# Shaping a minibinder against the RNA polymerase omega subunit

The starting design is an 84-residue minibinder, modelled with an N-terminal strand and parts of its helices resting on the omega subunit of bacterial DNA-directed RNA polymerase. All structures and binding effects described here come from computation, not experiment.

Target sequence: MRLEKIAAKALENVGFDRYLLSIAVAKRANELATGKEPLVEVDVKKYKYTDIALMEIAEGKLKIEVEKES

Starting binder sequence: MTVRVRYRRKYKRLLYRVVKLLKKGKDPESVIAKVLKEFPDDPDALNFLYALRHMLADQGNEEIAEKAEKVIDKLIKKIKKKAQ

Predicted complex (target, then binder):
């Protein structure tokens, strides 16, 4: 699976907002680093957590919600 | 599954400003360290650093990304070492 095509699909799935994609990938990658299970079948030794997060978004396994400020 | 994110326009503006300065050849350590002073807590600073790292990799300039990633990784380690 080519990473550039995955990144393009993930970007599309967040409405082409690169900043939103970047902060979502960052937060999900941190969740994976703390031990949460990937939502996709990947070799975790082969891919960075940020790449796995991109795959999860590209495959539609993750939805991104913006928190309201209170 | 849902990931919830804090979307703040001021942090978005800072991130794009840092990317622009780095593309102009400004020193990553100076630029990033200066901008980190704008963040009130370590979670926001870490999220910014990770988001910056991702955005630089996505922009396709390998030389800029490599230099900036070294600085970003150093700063992430420093913040995490401080947190217990």
């Amino acid at each position: 699976m080519r990473l550039e095509k995955i990144a393009a699909k993930a970007l599309e799935n967040v409405g082409f907002d690169r900043y939103l994609l970047s902060i979502a990938v960052a937060k999900r990658a941190n969740e994976l680093a703390t031990g949460k299970e990937p939502l996709v079948e990947v070799d975790v030794k082969k891919y960075k957590y940020t790449d796995i997060a991109l795959m999860e978004i590209a495959e539609g396994k993750l939805k991104i919600e913006v928190e309201k400020e209170s | 599954m849902t990931v919830r994110v804090r979307y703040r326009r001021k942090y978005k503006r800072l991130l794009y400003r840092v990317v622009k300065l780095l593309k102009k050849g400004k020193d990553p350590e100076s630029v990033i360290a200066k901008v980190l002073k704008e963040f009130p807590d370590d979670p926001d600073a870490l999220n910014f650093l990770y988001a910056l790292r991702h955005m630089l990799a996505d922009q396709g300039n390998e030389e800029i990304a490599e230099k900036a990633e070294k600085v970003i990784d150093k700063l992430i380690k420093k913040i995490k070492k401080k947190a217990q």

The binder's strand pairs with the target's strand from Lys63 to Glu67, while binder Val3 and Val5 lean against a target helix. Just beyond the strand, binder Tyr7 hydrogen-bonds to target Asp17 and nestles among target Tyr19, Leu20, Ile23 and Val66. The binder's first helix touches target Tyr19. Its third helix runs along the target from Arg18 to Ala26, with a salt bridge from binder Asp58 to target Arg18.

Each design below makes a pair of changes to the binder and is compared with the working design, the best so far.

## The paired strand and its neighbours

Design 1 combines Val3Ile and Lys12Trp, and predicted affinity is much lower. Binder Val3 originally fits against target Lys27, Leu62 and Ile64, and binder Lys12 against target Tyr19. Added bulk may crowd either site, but no reliable pose emerges to show which.

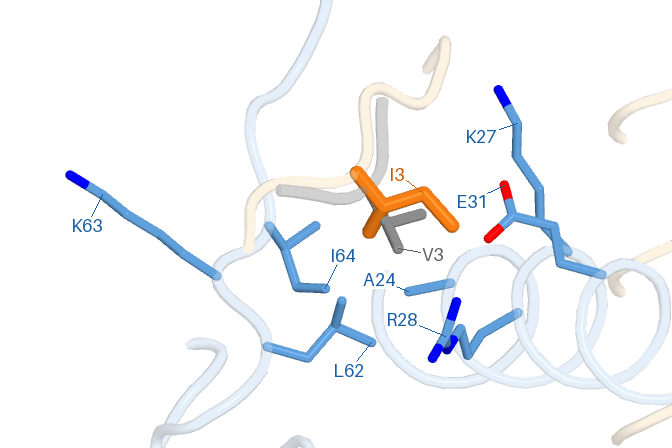
Val3Ile near target Lys27, Leu62 and Ile64, with the old side chain gray, the new one orange and target residues blue. Throughout, dashed lines are the polar contacts of just the one model drawn; the description keeps to bonds found in a majority of the models.

With Arg4Gln and Lys12Arg, design 2 leaves computed binding essentially unchanged. Binder position 4 trades its salt bridge with target Glu65 for a hydrogen bond, while binder Arg12 forms a salt bridge with target Asp17. The pose shifts, and gains may offset losses. The starting binder remains the working design.

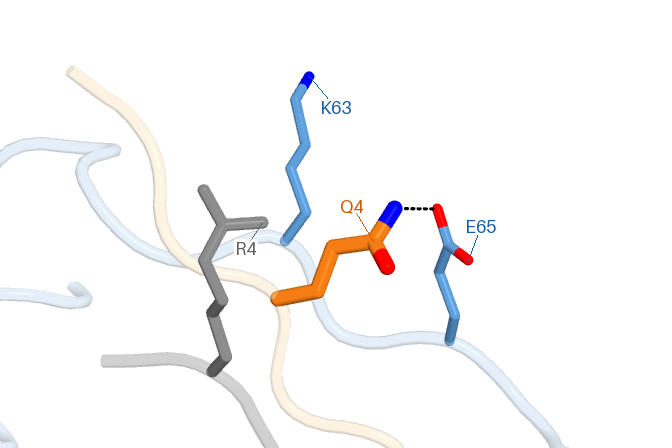
Arg4Gln beside target Lys63 and Glu65, with the old binder laid onto the new pose.

Design 3, carrying Arg4Tyr and Tyr7Met, scores far below the working design and cannot be placed with confidence. Tyrosine lacks the charge that pairs binder Arg4 with target Glu65. Methionine is hydrophobic, but offers neither the ring of binder Tyr7 nor its hydroxyl for target Asp17.

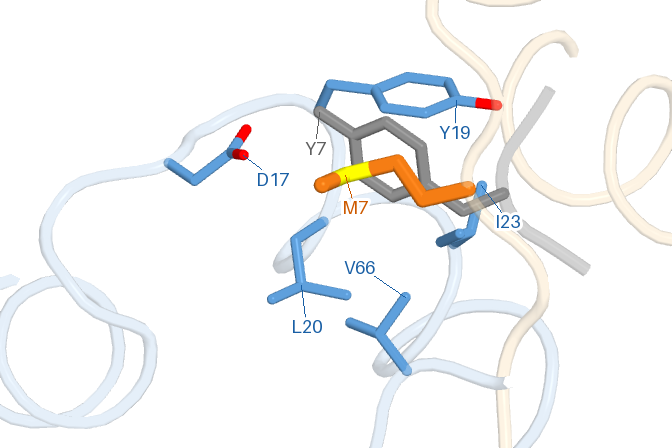
Tyr7Met with target Asp17, Tyr19, Leu20, Ile23 and Val66.

## The loop and the third helix

In design 4, Arg8Lys and Ala51Phe are expected to hurt binding. Binder position 8, in the loop, loses its salt bridge with target Glu69. Binder Phe51 adds target Tyr19 to the alanine's neighbours, Ser22 and Ile23, but binder Leu15 loses target Tyr19 and binder Met55 loses target Arg18. The ring may displace existing packing.

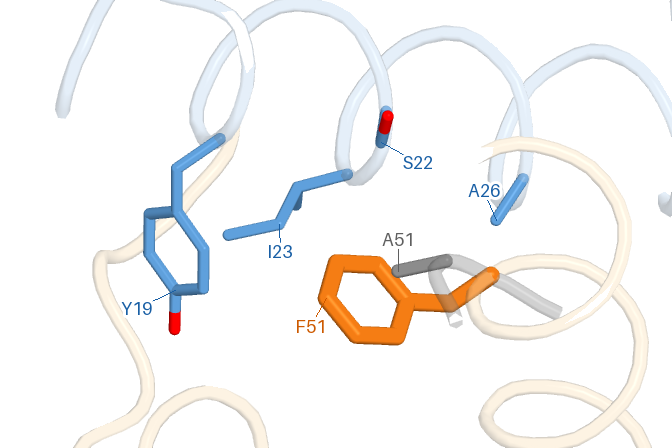
Ala51Phe facing target Tyr19, Ser22, Ile23 and Ala26.

Design 5 makes Arg6Ser and Tyr7Phe, and computed binding goes down steeply. Binder Arg6 only grazes target Ile23, so suspicion falls on position 7, where phenylalanine keeps the ring but cannot hydrogen-bond to target Asp17. No dependable pose is available to check this.

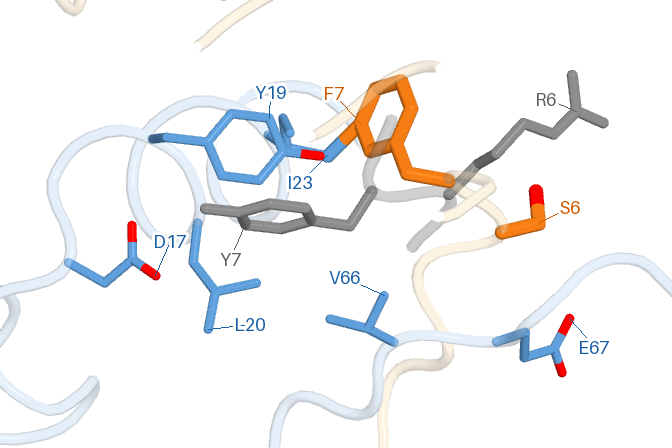
Tyr7Phe and Arg6Ser with target Asp17, Tyr19, Leu20, Ile23, Val66 and Glu67.

Arg6Asp and Tyr50Trp give design 6 a much lower predicted affinity and an uncertain placement. The aspartate puts negative charge near a target strand bearing Glu65 and Glu67. Tryptophan may also be too large where binder Tyr50 meets target Ala26.

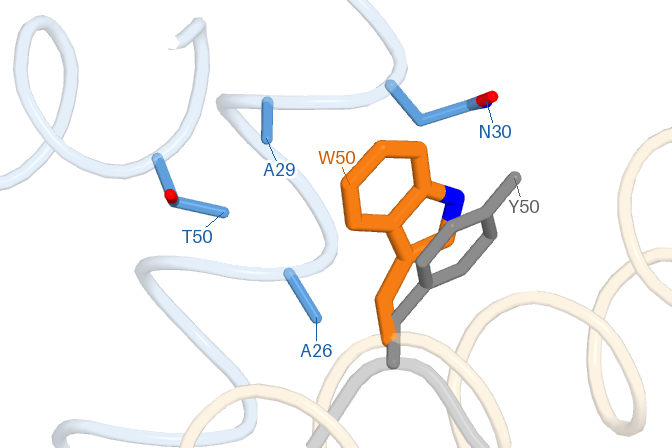
Tyr50Trp near target Ala26, Ala29, Asn30 and Thr50.

When design 7 introduces Tyr7Leu and Arg8Tyr, the modelled interface deteriorates severely. The changes remove the side chains that bond to target Asp17 and Glu69, and no trustworthy pose shows whether anything replaces them.

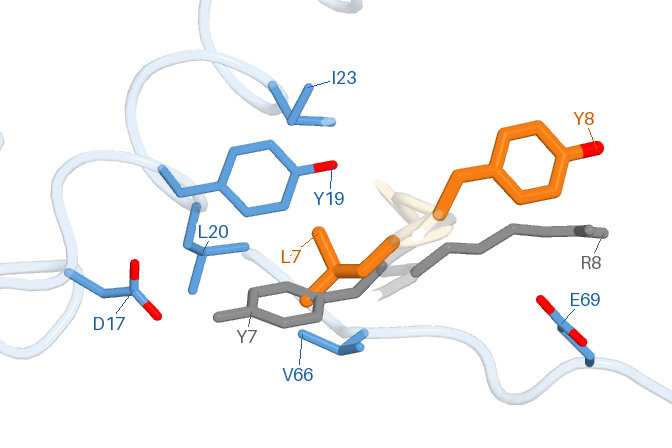
Tyr7Leu and Arg8Tyr with target Asp17, Tyr19, Leu20, Ile23, Val66 and Glu69.

Design 8 pairs Tyr7Phe with Ala51Glu and scores far below the working design, again without a credible pose. Besides removing the hydroxyl at binder position 7, it puts a charge where alanine meets target Ser22 and Ile23, a spot where burying it would probably be costly.

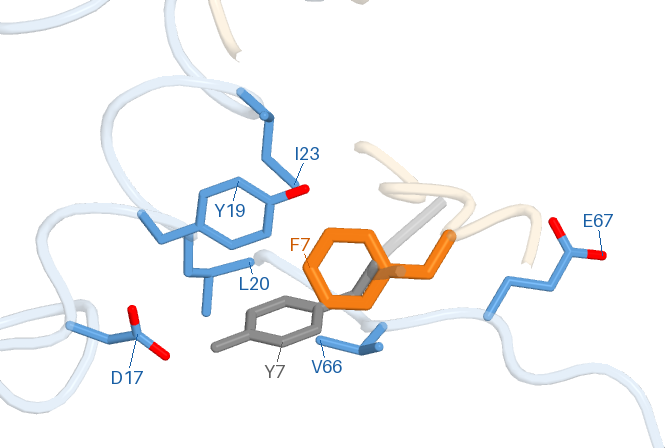
Tyr7Phe among target Asp17, Tyr19, Leu20, Ile23, Val66 and Glu67.

For design 9, with Arg6Lys and Ala51His, predicted affinity is lower. Lysine preserves the charge at a peripheral binder position, so a histidine crowding target Ser22 and Ile23 seems the likelier cause. The pose is too uncertain to confirm it.

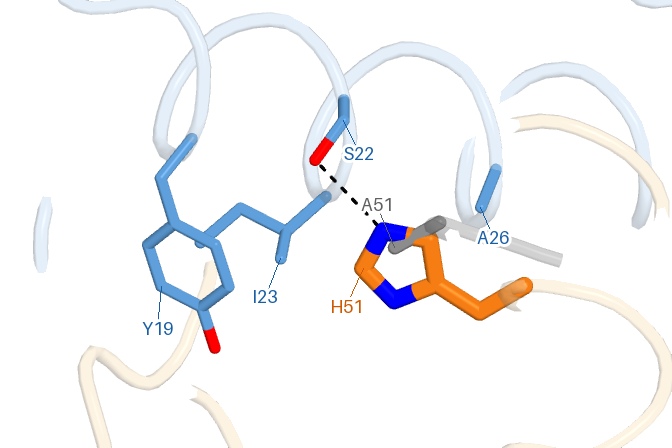
Ala51His facing target Tyr19, Ser22, Ile23 and Ala26.

## The two ends of the interface

Design 10 brings Met1Ser and Met55Phe, and computed binding goes up sharply. Binder Ser1 keeps target Leu39 and the backbone bond to target Lys63, but gives up the methionine's other contacts. Binder Phe55 reaches target Tyr19 and Ser22 as well as Arg18. Broader coverage by a rigid ring is a plausible explanation, although the changes are not tested separately. Both pass into the new working design.

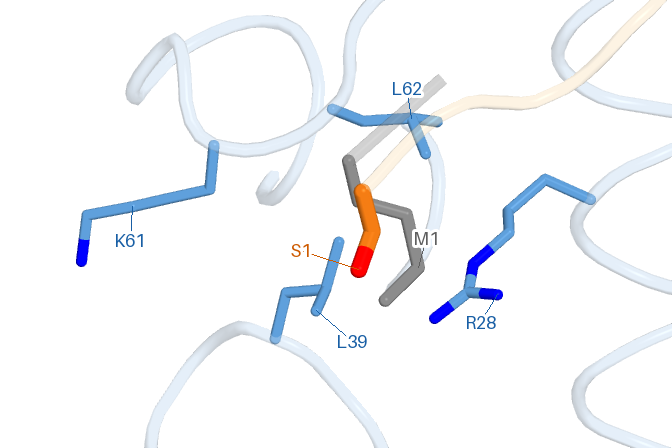
Met1Ser near target Arg28, Leu39, Lys61 and Leu62.

Arg8Trp and Tyr50Met put design 11 below this working design in predicted affinity. Binder Trp8 adds contact with target Lys68 and a hydrogen bond to the backbone of target Glu67. Binder Met50 touches target Ala26 as well as Asn30. Although binder Arg4 loses target Glu67, the contacts do not readily explain the decline.

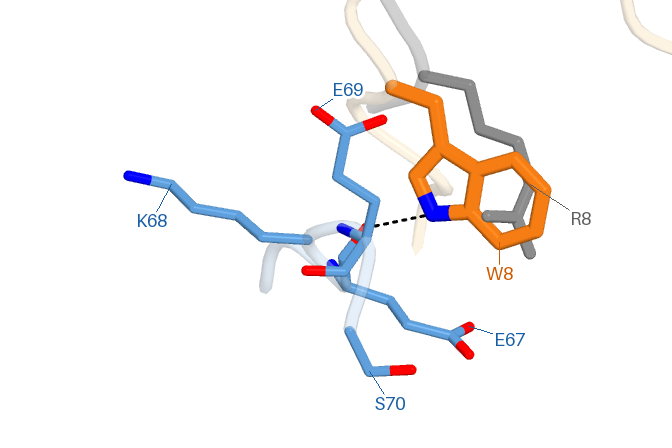
Arg8Trp beside target Glu67, Lys68, Glu69 and Ser70.

## Strand pairing and helix packing

With Val5Ile and Tyr7Leu in design 12, the modelled interface deteriorates greatly. The binder's strand slips by two residues. Its Ile5 takes the backbone partners that Val3 has in the starting design, target Lys63 and Glu65, and its Leu7 takes those of Val5, target Glu65 and Glu67. The bond from position 7 to target Asp17 disappears, suggesting that the tyrosine helps hold the strand in register.

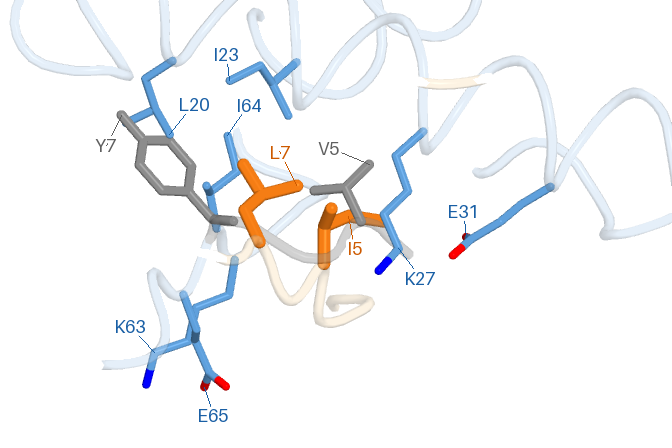
Val5Ile and Tyr7Leu with target Ile23, Lys27, Lys63, Ile64 and Glu65, with the old binder laid onto the new pose.

Design 13 carries Arg8Tyr and His54Phe, which together are expected to help binding. Binder Tyr8 moves into the site formed by target Asp17, Leu20, Ile23 and Val66, hydrogen-bonding to the aspartate. Binder Phe54 keeps target Ser22 and Val25 and adds target Leu21 and Leu54, a hydrophobic patch that should suit it better than polar histidine. Binder Arg6 also gains a salt bridge with target Glu67. This becomes the working design. Arg8Tyr appears in design 7 too, but there the binder lacks Tyr7.

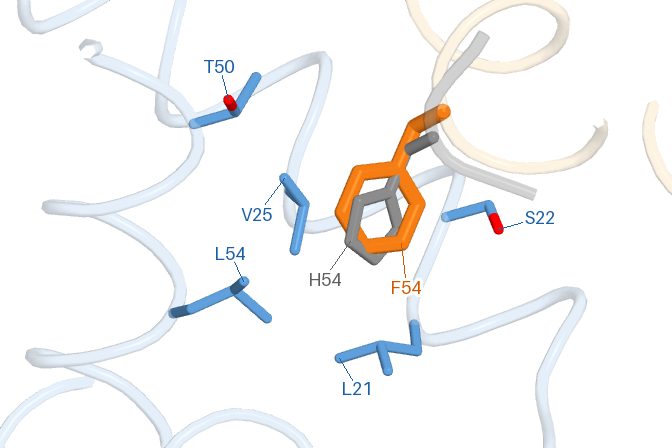
His54Phe against target Leu21, Ser22, Val25, Thr50 and Leu54.

## Along the target helix

In design 14, Tyr11Arg and Ala51Arg send computed binding far down. Both original binder residues touch target Ile23, which is a poor partner for long, charged side chains. No convincing pose results, so neither change can be singled out.

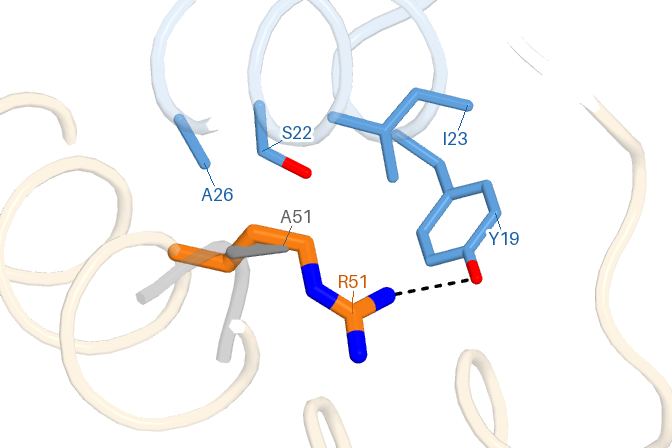
Ala51Arg facing target Tyr19, Ser22, Ile23 and Ala26.

Design 15, with Asn47Ser and Phe54Leu, scores far below the working design. Binder position 47 remains marginal. Binder Leu54 keeps target Val25 and picks up target Ala26 and Thr50, but loses target Leu21, Ser22 and Leu54. Hydrophobicity alone seems insufficient here without the ring's reach. The backbone hydrogen bond from binder Arg4 to target Lys27 also disappears.

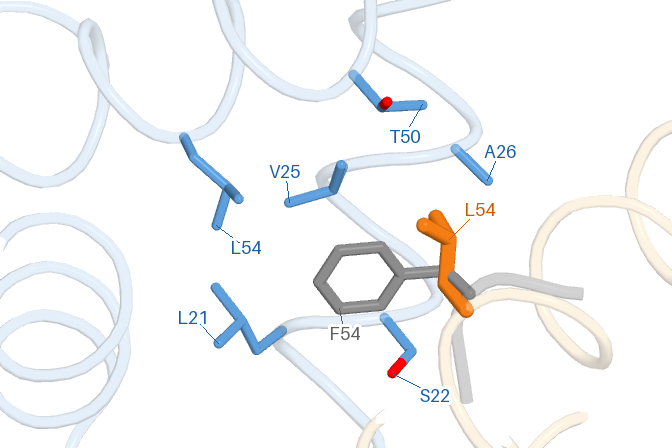
Phe54Leu with target Leu21, Ser22, Val25, Ala26, Thr50 and Leu54.

Predicted affinity is much lower for design 16, which makes Asn47Glu and Phe55Ile. Binder Glu47 gains a salt bridge with target Lys27, and binder Ile55 retains the ring's neighbours, target Arg18, Tyr19 and Ser22. However, binder Arg4 again loses its bond to target Lys27, and binder Arg53 comes close to the like-charged target Lys48. These effects, or a poorer fit by the branched isoleucine, may outweigh the new salt bridge.

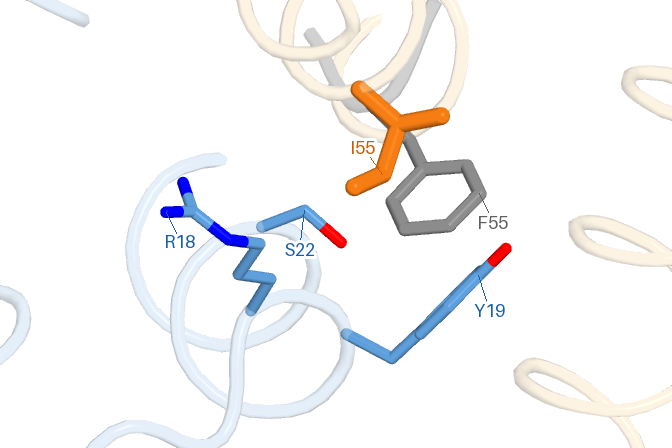
Phe55Ile beside target Arg18, Tyr19 and Ser22.

Design 17 introduces Asn47Ile and Tyr50Leu, and the modelled interface improves. Binder Ile47 rests against target Lys27, which the asparagine only brushes, probably using the lysine's hydrocarbon stem. Binder Leu50 touches target Ala26 as well as Asn30. Methionine makes those same contacts in design 11, so they alone cannot account for the gain. Both changes are kept.

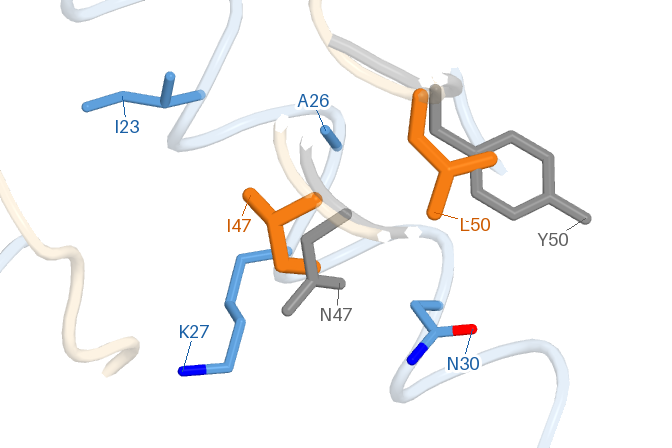
Asn47Ile and Tyr50Leu with target Ile23, Ala26, Lys27 and Asn30.

## The assembled interface

Design 17 is the best overall. It carries Met1Ser, Arg8Tyr, Asn47Ile, Tyr50Leu, His54Phe and Met55Phe, has a confidently modelled interface, and far exceeds the start in predicted affinity.

Final binder sequence: STVRVRYYRKYKRLLYRVVKLLKKGKDPESVIAKVLKEFPDDPDALIFLLALRFFLADQGNEEIAEKAEKVIDKLIKKIKKKAQ

In this model, binder Tyr7 occupies the site at target Asp17, while binder Tyr8 lies along target Glu67, Lys68 and Glu69. The role of Tyr8 therefore varies between models.

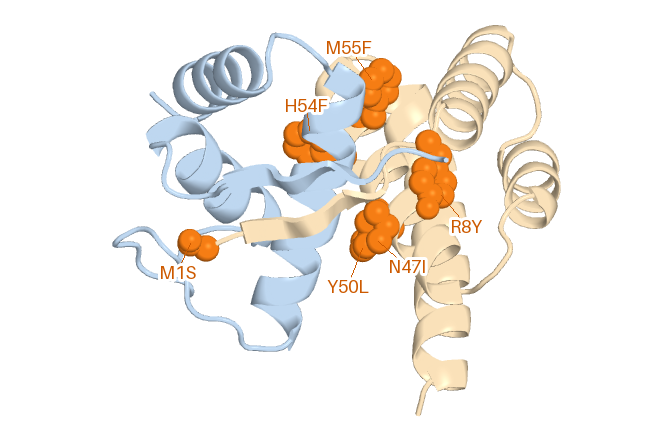
The final complex, with the target pale blue, the binder pale orange and side chains that differ from the start as orange spheres.

## What this target wants from a binder

The predictions favor a binder strand paired with target Lys63 to Glu67, with valines at binder positions 3 and 5 and tyrosine at 7. That tyrosine supplies a ring for target Leu20 and Val66 and a hydroxyl for target Asp17. Every design replacing it scores far lower, even with phenylalanine.

On the binder's third helix, they favor phenylalanine at 54 for the patch around target Leu21 and Val25, and at 55 beside target Arg18 and Ser22. Aliphatic side chains suit 47 and 50, as isoleucine and leucine, and Asp58 retains its salt bridge with target Arg18. Position 51 appears to need a small residue, since every larger one tried accompanies a fall in computed binding.

The predictions argue against losing Tyr7, enlarging Ala51, replacing either phenylalanine with an aliphatic residue, or bringing charge against target Ile23. Because the changes come in pairs, these preferences for single positions remain inferences.